# Fitting a minibinder to a TIGR02444 family protein

A tryptophan near the target's N terminus offered a broad aromatic surface, flanked by nonpolar side chains and a stretch rich in arginine and lysine. The target was a TIGR02444 family protein from the Brucella/Ochrobactrum group, and a 72-residue minibinder met it mainly through binder helices 3 and 4. All complexes were modeled, so every binding outcome is a prediction rather than a measurement.

Target sequence: MDDIERHSALWSFMLQLYAKPGIPAALLSLQDNYAIDVPFYLAVLHAVTTDRYVTAKALSALYAEIQEWREEVVIPLRIVRKTLKVHAWATRFENTGAFRETIKSAELNAERIEVDVLEKLIPIYFSVDSIDDKPNILAVSLMFLNVFGFPALDQLPADAEFVARTLASNH

Starting binder: MSAREQVIEVLDEMYEAADSPEEKARILEIKEAFLKSDDPQEFFFRYADYLAGYPADVMYRFYYAIRDAADD

The predicted pose of the binder on its target:
């Protein structure tokens, strides 16, 4: 079925979360301080809120599916967008602003592709057939940071705890 | 196109696609609230649950608008 009539629980989740006070600032801080891929992080947290079992191995394998797209397409577009905001030509030549808007649109379309792919892949990598404890969102948030660059962390940073506790209180 | 203009465009498209006078009236109410809003974050928080009931393409465009306002 085509995207025209498709409802997406993941996109709804991301919009609803991003609309909450303090959440955009916390996610930006996590991106800046821990190099978090925010769309990927939110997709993983959504999986937890829908009772999917998340393991460190599955998390790494899922990221590997989208890693080249992010590194080779999304991030380069983001760099161009940020460069165009402060480039010397931006204050001298008006049409650079319109070009920056085109780049912003391309970057976000590339993120949309990443998110749509994640929504399809998550059921393959994160099972609902938990035999044991359902992973809690605080534990998965820490696991995420441990897997993606910070294996020595034993406590959630304040911004990650804030996001996780906000999600824990909403269901 | 600016984040504000994109929100208005999406709301207008929702209005045209709506099948009932009740839904059209609700969308106009939301658009009027958006146009008067001094705080886009508070606007999105107020209406997020209603907006989240729409198809993925609508959600992506609203998510983009919130992200753009927060990042710029």

Each mutant was made from, and compared with, the best design so far, called the parent. All substitutions were in the binder.

## M59F

Met59, in binder helix 4, lay against the target's Trp11, Ser12 and Leu15. When M59F was modeled, it appeared to impair binding severely and was discarded. No reliable complex emerged, but a rigid ring may have been too bulky for this spot.

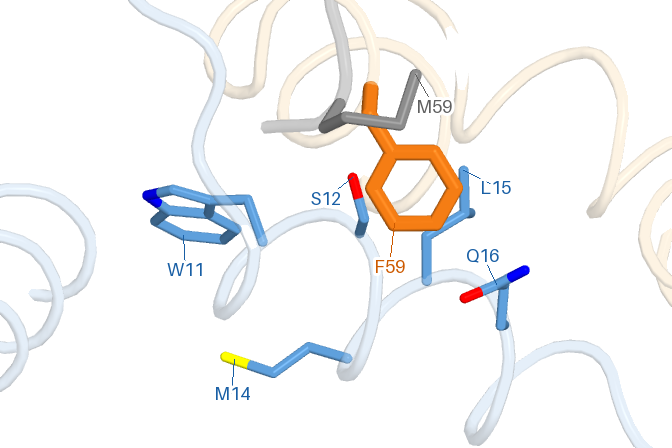
M59F overlaid on the parent's pose near target Trp11, Ser12 and Leu15, with the old side chain gray, the new one orange and target residues blue. Each close-up shows one of several predicted models, with close polar atoms joined by dashes; a bond that most other predictions lack is treated as absent in the text.

## Y60S+Y64I

In helix 4, binder Tyr60 touched target Trp11 and Arg112, while binder Tyr64 touched target Leu108. The mutant was predicted to bind far less avidly than the parent, which was retained. It could not be placed with confidence, and the effects of losing the two rings could not be separated.

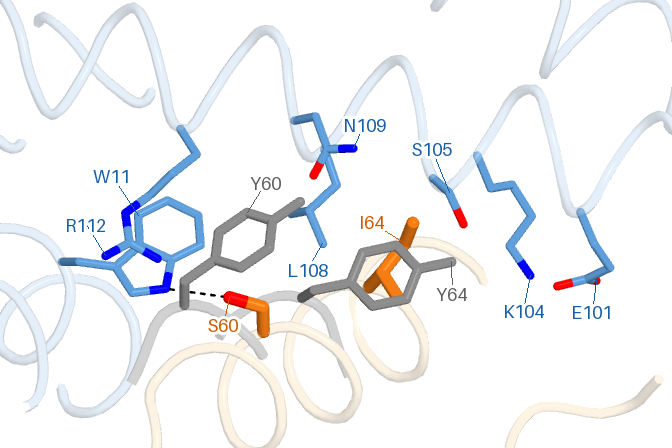
Y60S+Y64I beside target Trp11, Leu108 and Arg112.

## Y54G+Y60S

The binder's loop residue Tyr54 only grazed target His7, while its Tyr60 rested on target Trp11 and Arg112. The prediction for this pair: strongly unfavorable, so the parent stayed. There was no dependable pose. Y60S was common to this mutant and the last, suggesting that the ring mattered, although glycine could also have loosened the loop.

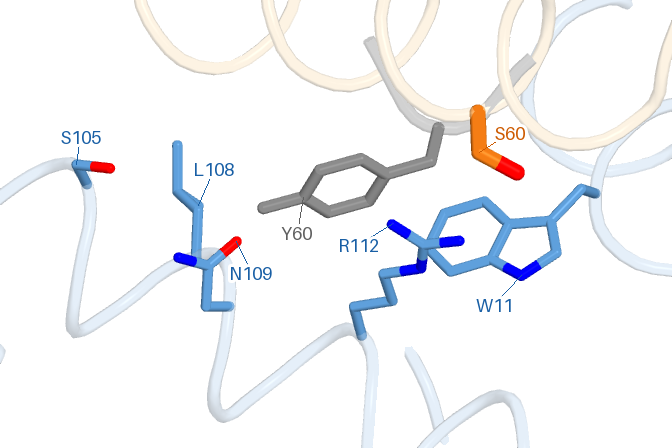
Y60S overlaid on the parent's pose near target Trp11 and Arg112.

## F44M+F62Y

Binder Phe44, in helix 3, covered target Ala19, and binder Phe62, in helix 4, covered target Leu15. Modeled together, the substitutions appeared to weaken binding greatly and were dropped. No convincing complex formed. A flexible methionine or a hydroxyl in nonpolar surroundings could each have disturbed the packing.

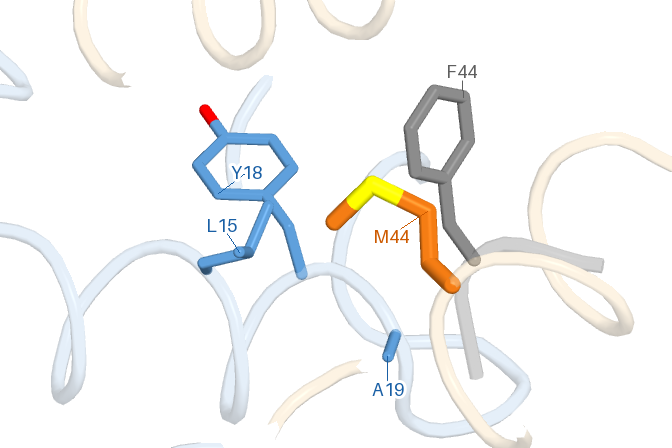
F44M beside target Leu15, Tyr18 and Ala19.

## Y63V

Tyr63 of binder helix 4 nestled among the target's Trp11, Met14 and Tyr18. Y63V was expected to bind much less avidly than the parent and was set aside. Its placement was uncertain, but valine was probably too short to span the surface that the ring had covered.

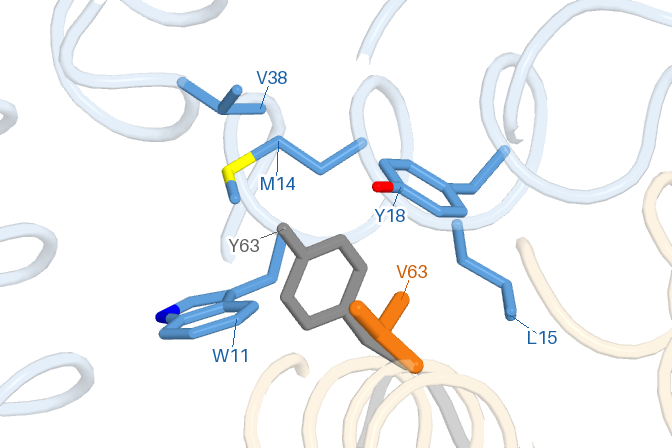
Y63V overlaid on the parent's pose among target Trp11, Met14 and Tyr18.

## A48L+M59F

Binder Ala48, in helix 3, sat against target Gln16, and binder Met59 against target Trp11, Ser12 and Leu15. The computed effect was strongly unfavorable, and the parent stood. No trustworthy pose resulted. Since M59F had behaved similarly alone, little could be learned about leucine except that it offered no rescue.

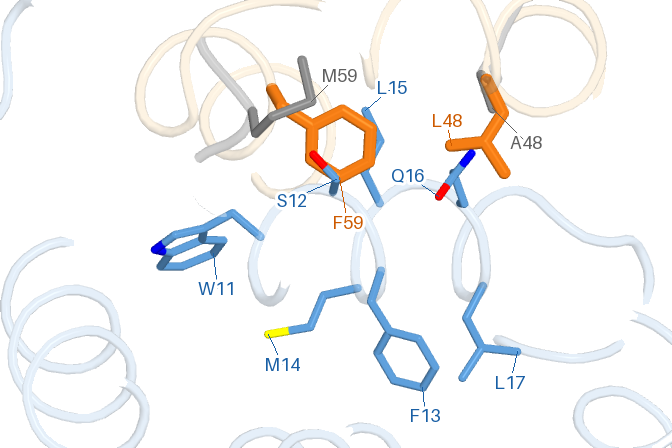
A48L+M59F overlaid on the parent's pose near target Trp11, Leu15 and Gln16.

## D68S+D72N

Asp68, in binder helix 4, formed a salt bridge with target Lys104, and the binder's terminal Asp72 paired with target Lys85 and Arg100. In the model, D68S+D72N appeared to enhance binding, and this mutant became the parent.

Backbone hydrogen bonds to the same partners replaced the salt bridges. Binder Ala56, Tyr64 and Arg67 also gained packing against target Arg6, Ser105 and Leu108, respectively. Exposed salt bridges often contribute little because water competes for the charges, so neutral residues may have let the helix settle better at small cost. Neither substitution was tested alone.

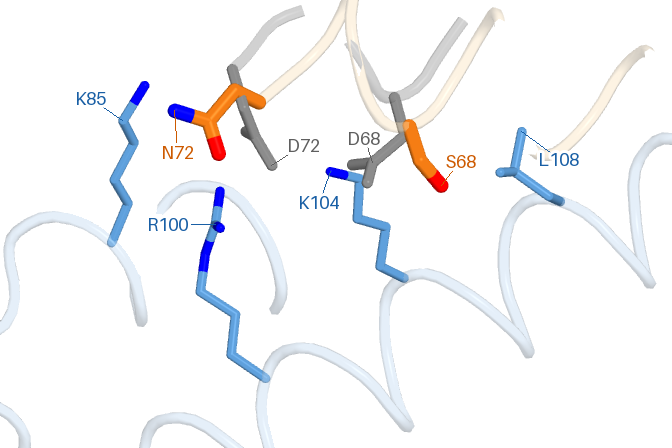
D68S+D72N beside target Lys85, Arg100 and Lys104.

## D57E+F62Y

In helix 4, binder Asp57 made a salt bridge with target Arg112, and binder Phe62 contacted target Leu15. The mutant was predicted to bind far less avidly than the parent and was rejected. It lacked a credible pose, as had the earlier mutant containing F62Y. That cast suspicion on the added hydroxyl without clearing the longer glutamate.

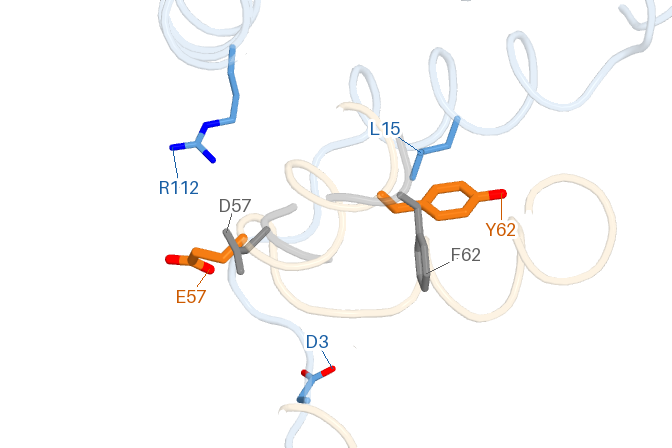
D57E+F62Y with target Asp3, Leu15 and Arg112.

## Q41M+D57Y

Gln41, in binder helix 3, hydrogen-bonded to the backbone of target Tyr18 and Ala19, while binder Asp57 paired with target Arg112. The predicted verdict: strongly unfavorable, with neither substitution kept.

Met41 merely brushed the target, and Tyr57 lay against target Ile4. Losing polar contacts on both helices may have outweighed a new backbone hydrogen bond between binder Asp71 and target Arg81.

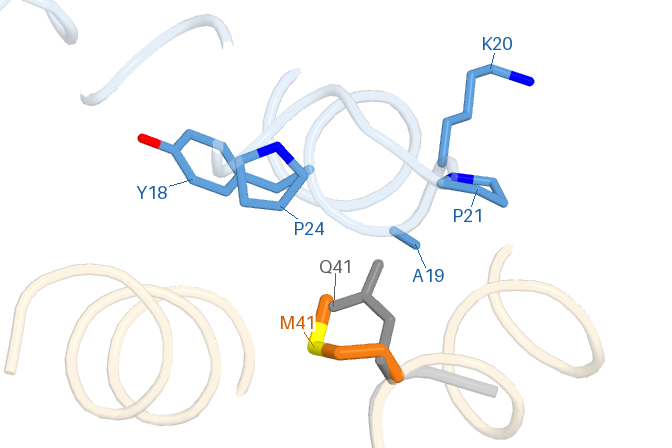
Q41M near target Tyr18, Ala19 and Pro24.

## M59T

Binder Met59 still rested against target Trp11, Ser12 and Leu15. When M59T was modeled, it appeared to enhance binding greatly, and it was carried forward.

Threonine kept the contacts with target Trp11 and Leu15 but gave up Ser12. Farther along, binder Ser68 gained a hydrogen bond to target Lys104, and binder Asp71 reached target Leu28 and formed a salt bridge with target Arg81. A compact residue plausibly let helix 4 seat more snugly, which would also account for the poor result with phenylalanine.

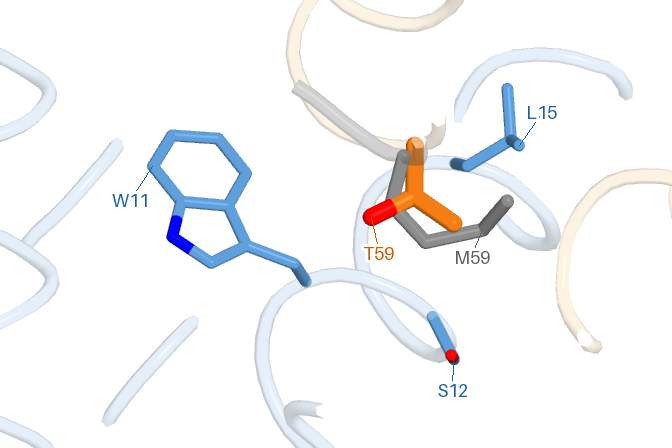
M59T beside target Trp11, Ser12 and Leu15.

## A56S

Ala56, at the start of binder helix 4, touched target Arg6 and shared a main-chain hydrogen bond with it. A56S was expected to bind about as well as the parent and was not adopted. Serine preserved that bond, added another to the same residue's backbone and contacted target Trp11. These gains may only have repaid the cost of stripping water from the hydroxyl.

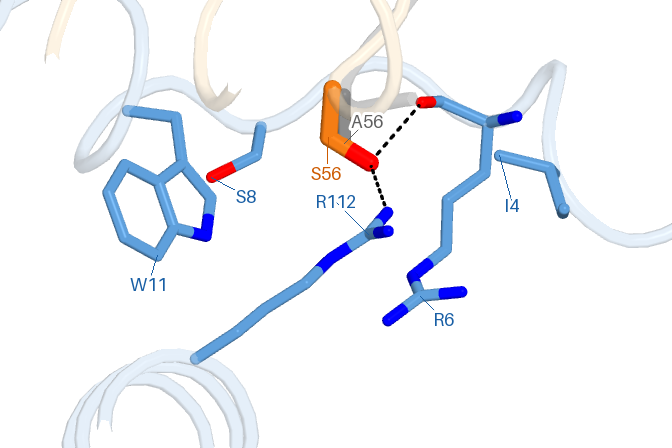
A56S near target Arg6 and Trp11.

## E32Q

Glu32, in binder helix 2, had no lasting contact with the target. The computed result was essentially no effect, and the parent remained. Glutamine likewise stayed clear of the interface, the probable reason, although binder Asn72 gained a hydrogen bond to target Arg100.

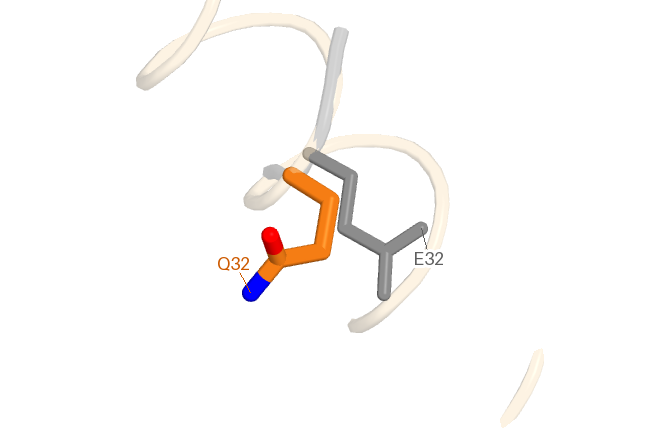
E32Q, with no target residue close enough to draw.

## A56E

Binder Ala56 met target Arg6 through packing and a main-chain hydrogen bond. Modeled with A56E, binding appeared unaffected, so alanine stayed.

Glutamate kept the bond, touched target Ser8 and Trp11, and formed salt bridges with target Arg6 and Arg112. It also approached target Asp116 and Glu119, whose repulsion may have canceled the benefit. With three side chains performing alike, the shared backbone bond seemed the more important feature.

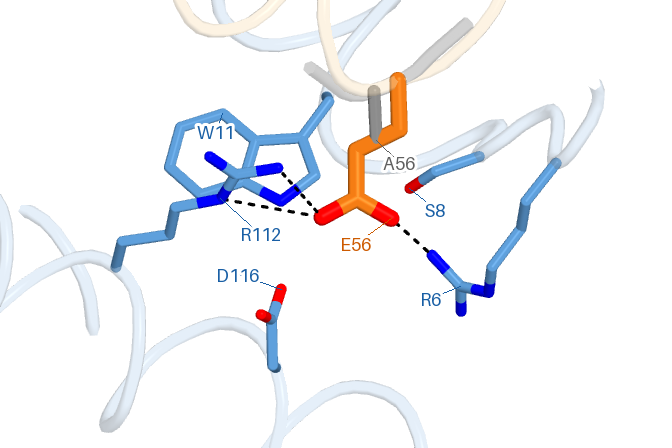
A56E among target Arg6, Trp11, Arg112 and Asp116.

## Y64I+D71L

Binder Tyr64 leaned on target Leu108. Asp71, in the binder's tail, touched target Leu28, hydrogen-bonded to target Gln31 and held target Arg81 by a salt bridge and a backbone bond. The mutant was predicted to bind more avidly than the parent and replaced it.

Ile64 contacted target Leu108 and Asn109, while Leu71 lay against target Arg81, Lys104 and Leu108. Binder Arg67 gained a hydrogen bond to target Tyr18, although binder Asp57 lost its salt bridge and binder Gln41 its bond to that tyrosine's backbone. Arginine and lysine have long hydrocarbon stems, so this basic patch may have suited aliphatic partners. The credit belonged to the pair.

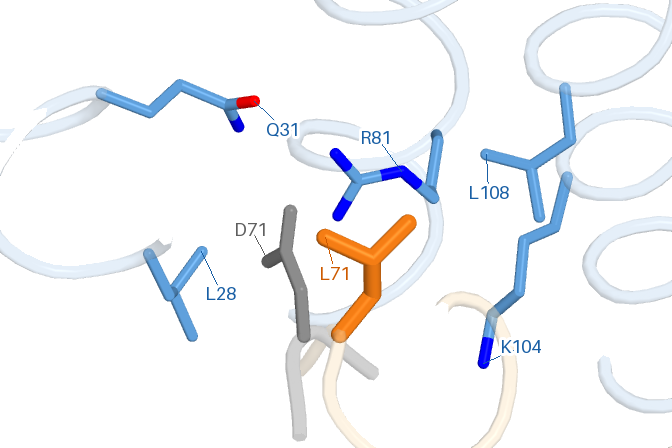
D71L beside target Arg81, Lys104 and Leu108.

## F45N+D49S

In helix 3, binder Phe45 covered target Ala19, Lys20 and Pro21, and binder Asp49 hydrogen-bonded to target Gln16. The prediction: no appreciable effect, leaving the parent in place. Asn45 touched only the proline, and Ser49 scarcely reached the glutamine, suggesting that the lost contacts had contributed little.

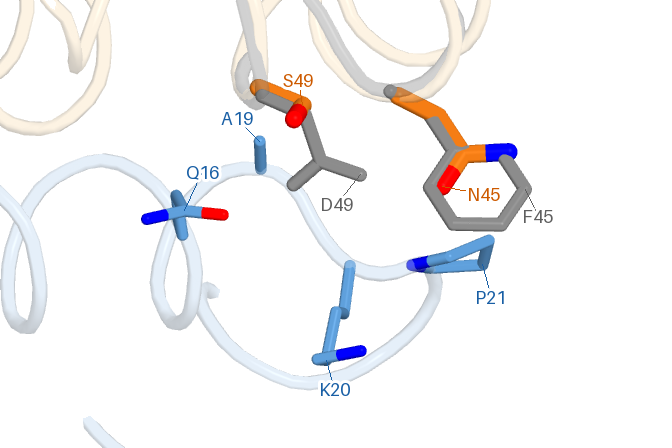
F45N+D49S near target Gln16, Ala19, Lys20 and Pro21.

## Q41V+Y63F

Binder Gln41 now bonded to the backbone of target Ala19 and Lys20, while binder Tyr63 sat among target Trp11, Met14 and Tyr18. The modeled pair appeared to leave binding unchanged and was not taken up.

Val41 made only glancing contact, whereas Phe63 kept the ring's partners and added target Leu42. Apparently neither the amide nor the hydroxyl was essential, though a gain at one position could have hidden a loss at the other.

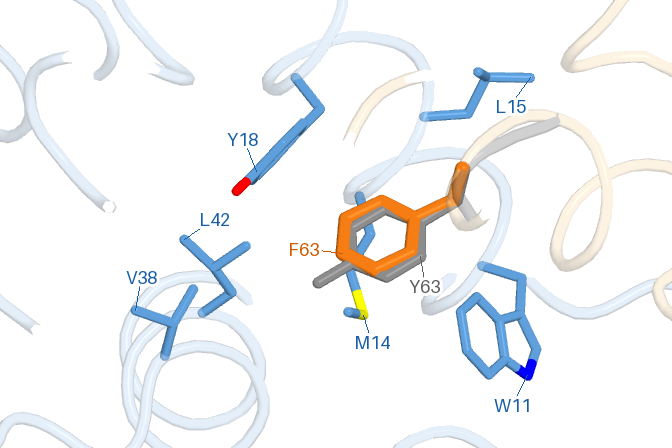
Y63F among target Trp11, Met14, Tyr18 and Leu42.

## The final design: M59T+Y64I+D68S+D71L+D72N

The best design carried these five substitutions and was predicted to bind far better than the starting binder, with a confidently modeled interface.

Final binder: MSAREQVIEVLDEMYEAADSPEEKARILEIKEAFLKSDDPQEFFFRYADYLAGYPADVTYRFYIAIRSAALN

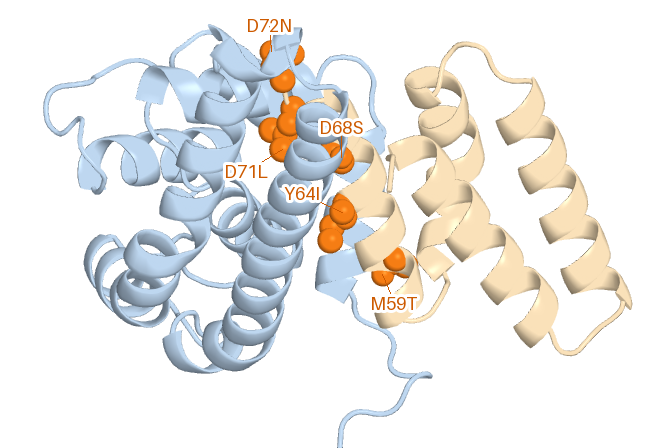
The final complex, with the target pale blue, the binder pale orange and side chains that differ from the start as orange spheres.

## What this target wanted

The predictions favored a close fit of binder helix 4 around target Trp11 and Leu15. Compact threonine at binder position 59 gave the clearest single gain, and position 63 did best with an aromatic ring. Paired substitutions suggested keeping binder Tyr60 and Phe62 as well. Toward the target's basic patch, the models preferred aliphatic residues at binder positions 64 and 71 and neutral polar ones at 68 and 72, each tested as a pair. Binder position 56 tolerated several side chains with its backbone bond intact, and positions 45 and 49 accepted smaller polar residues.

The predictions argued against a bulky ring at 59, a short side chain at 63 and, less certainly, serine at 60, tyrosine at 62 or the combination Q41M+D57Y. Overall, they favored well-fitted packing over additional salt bridges.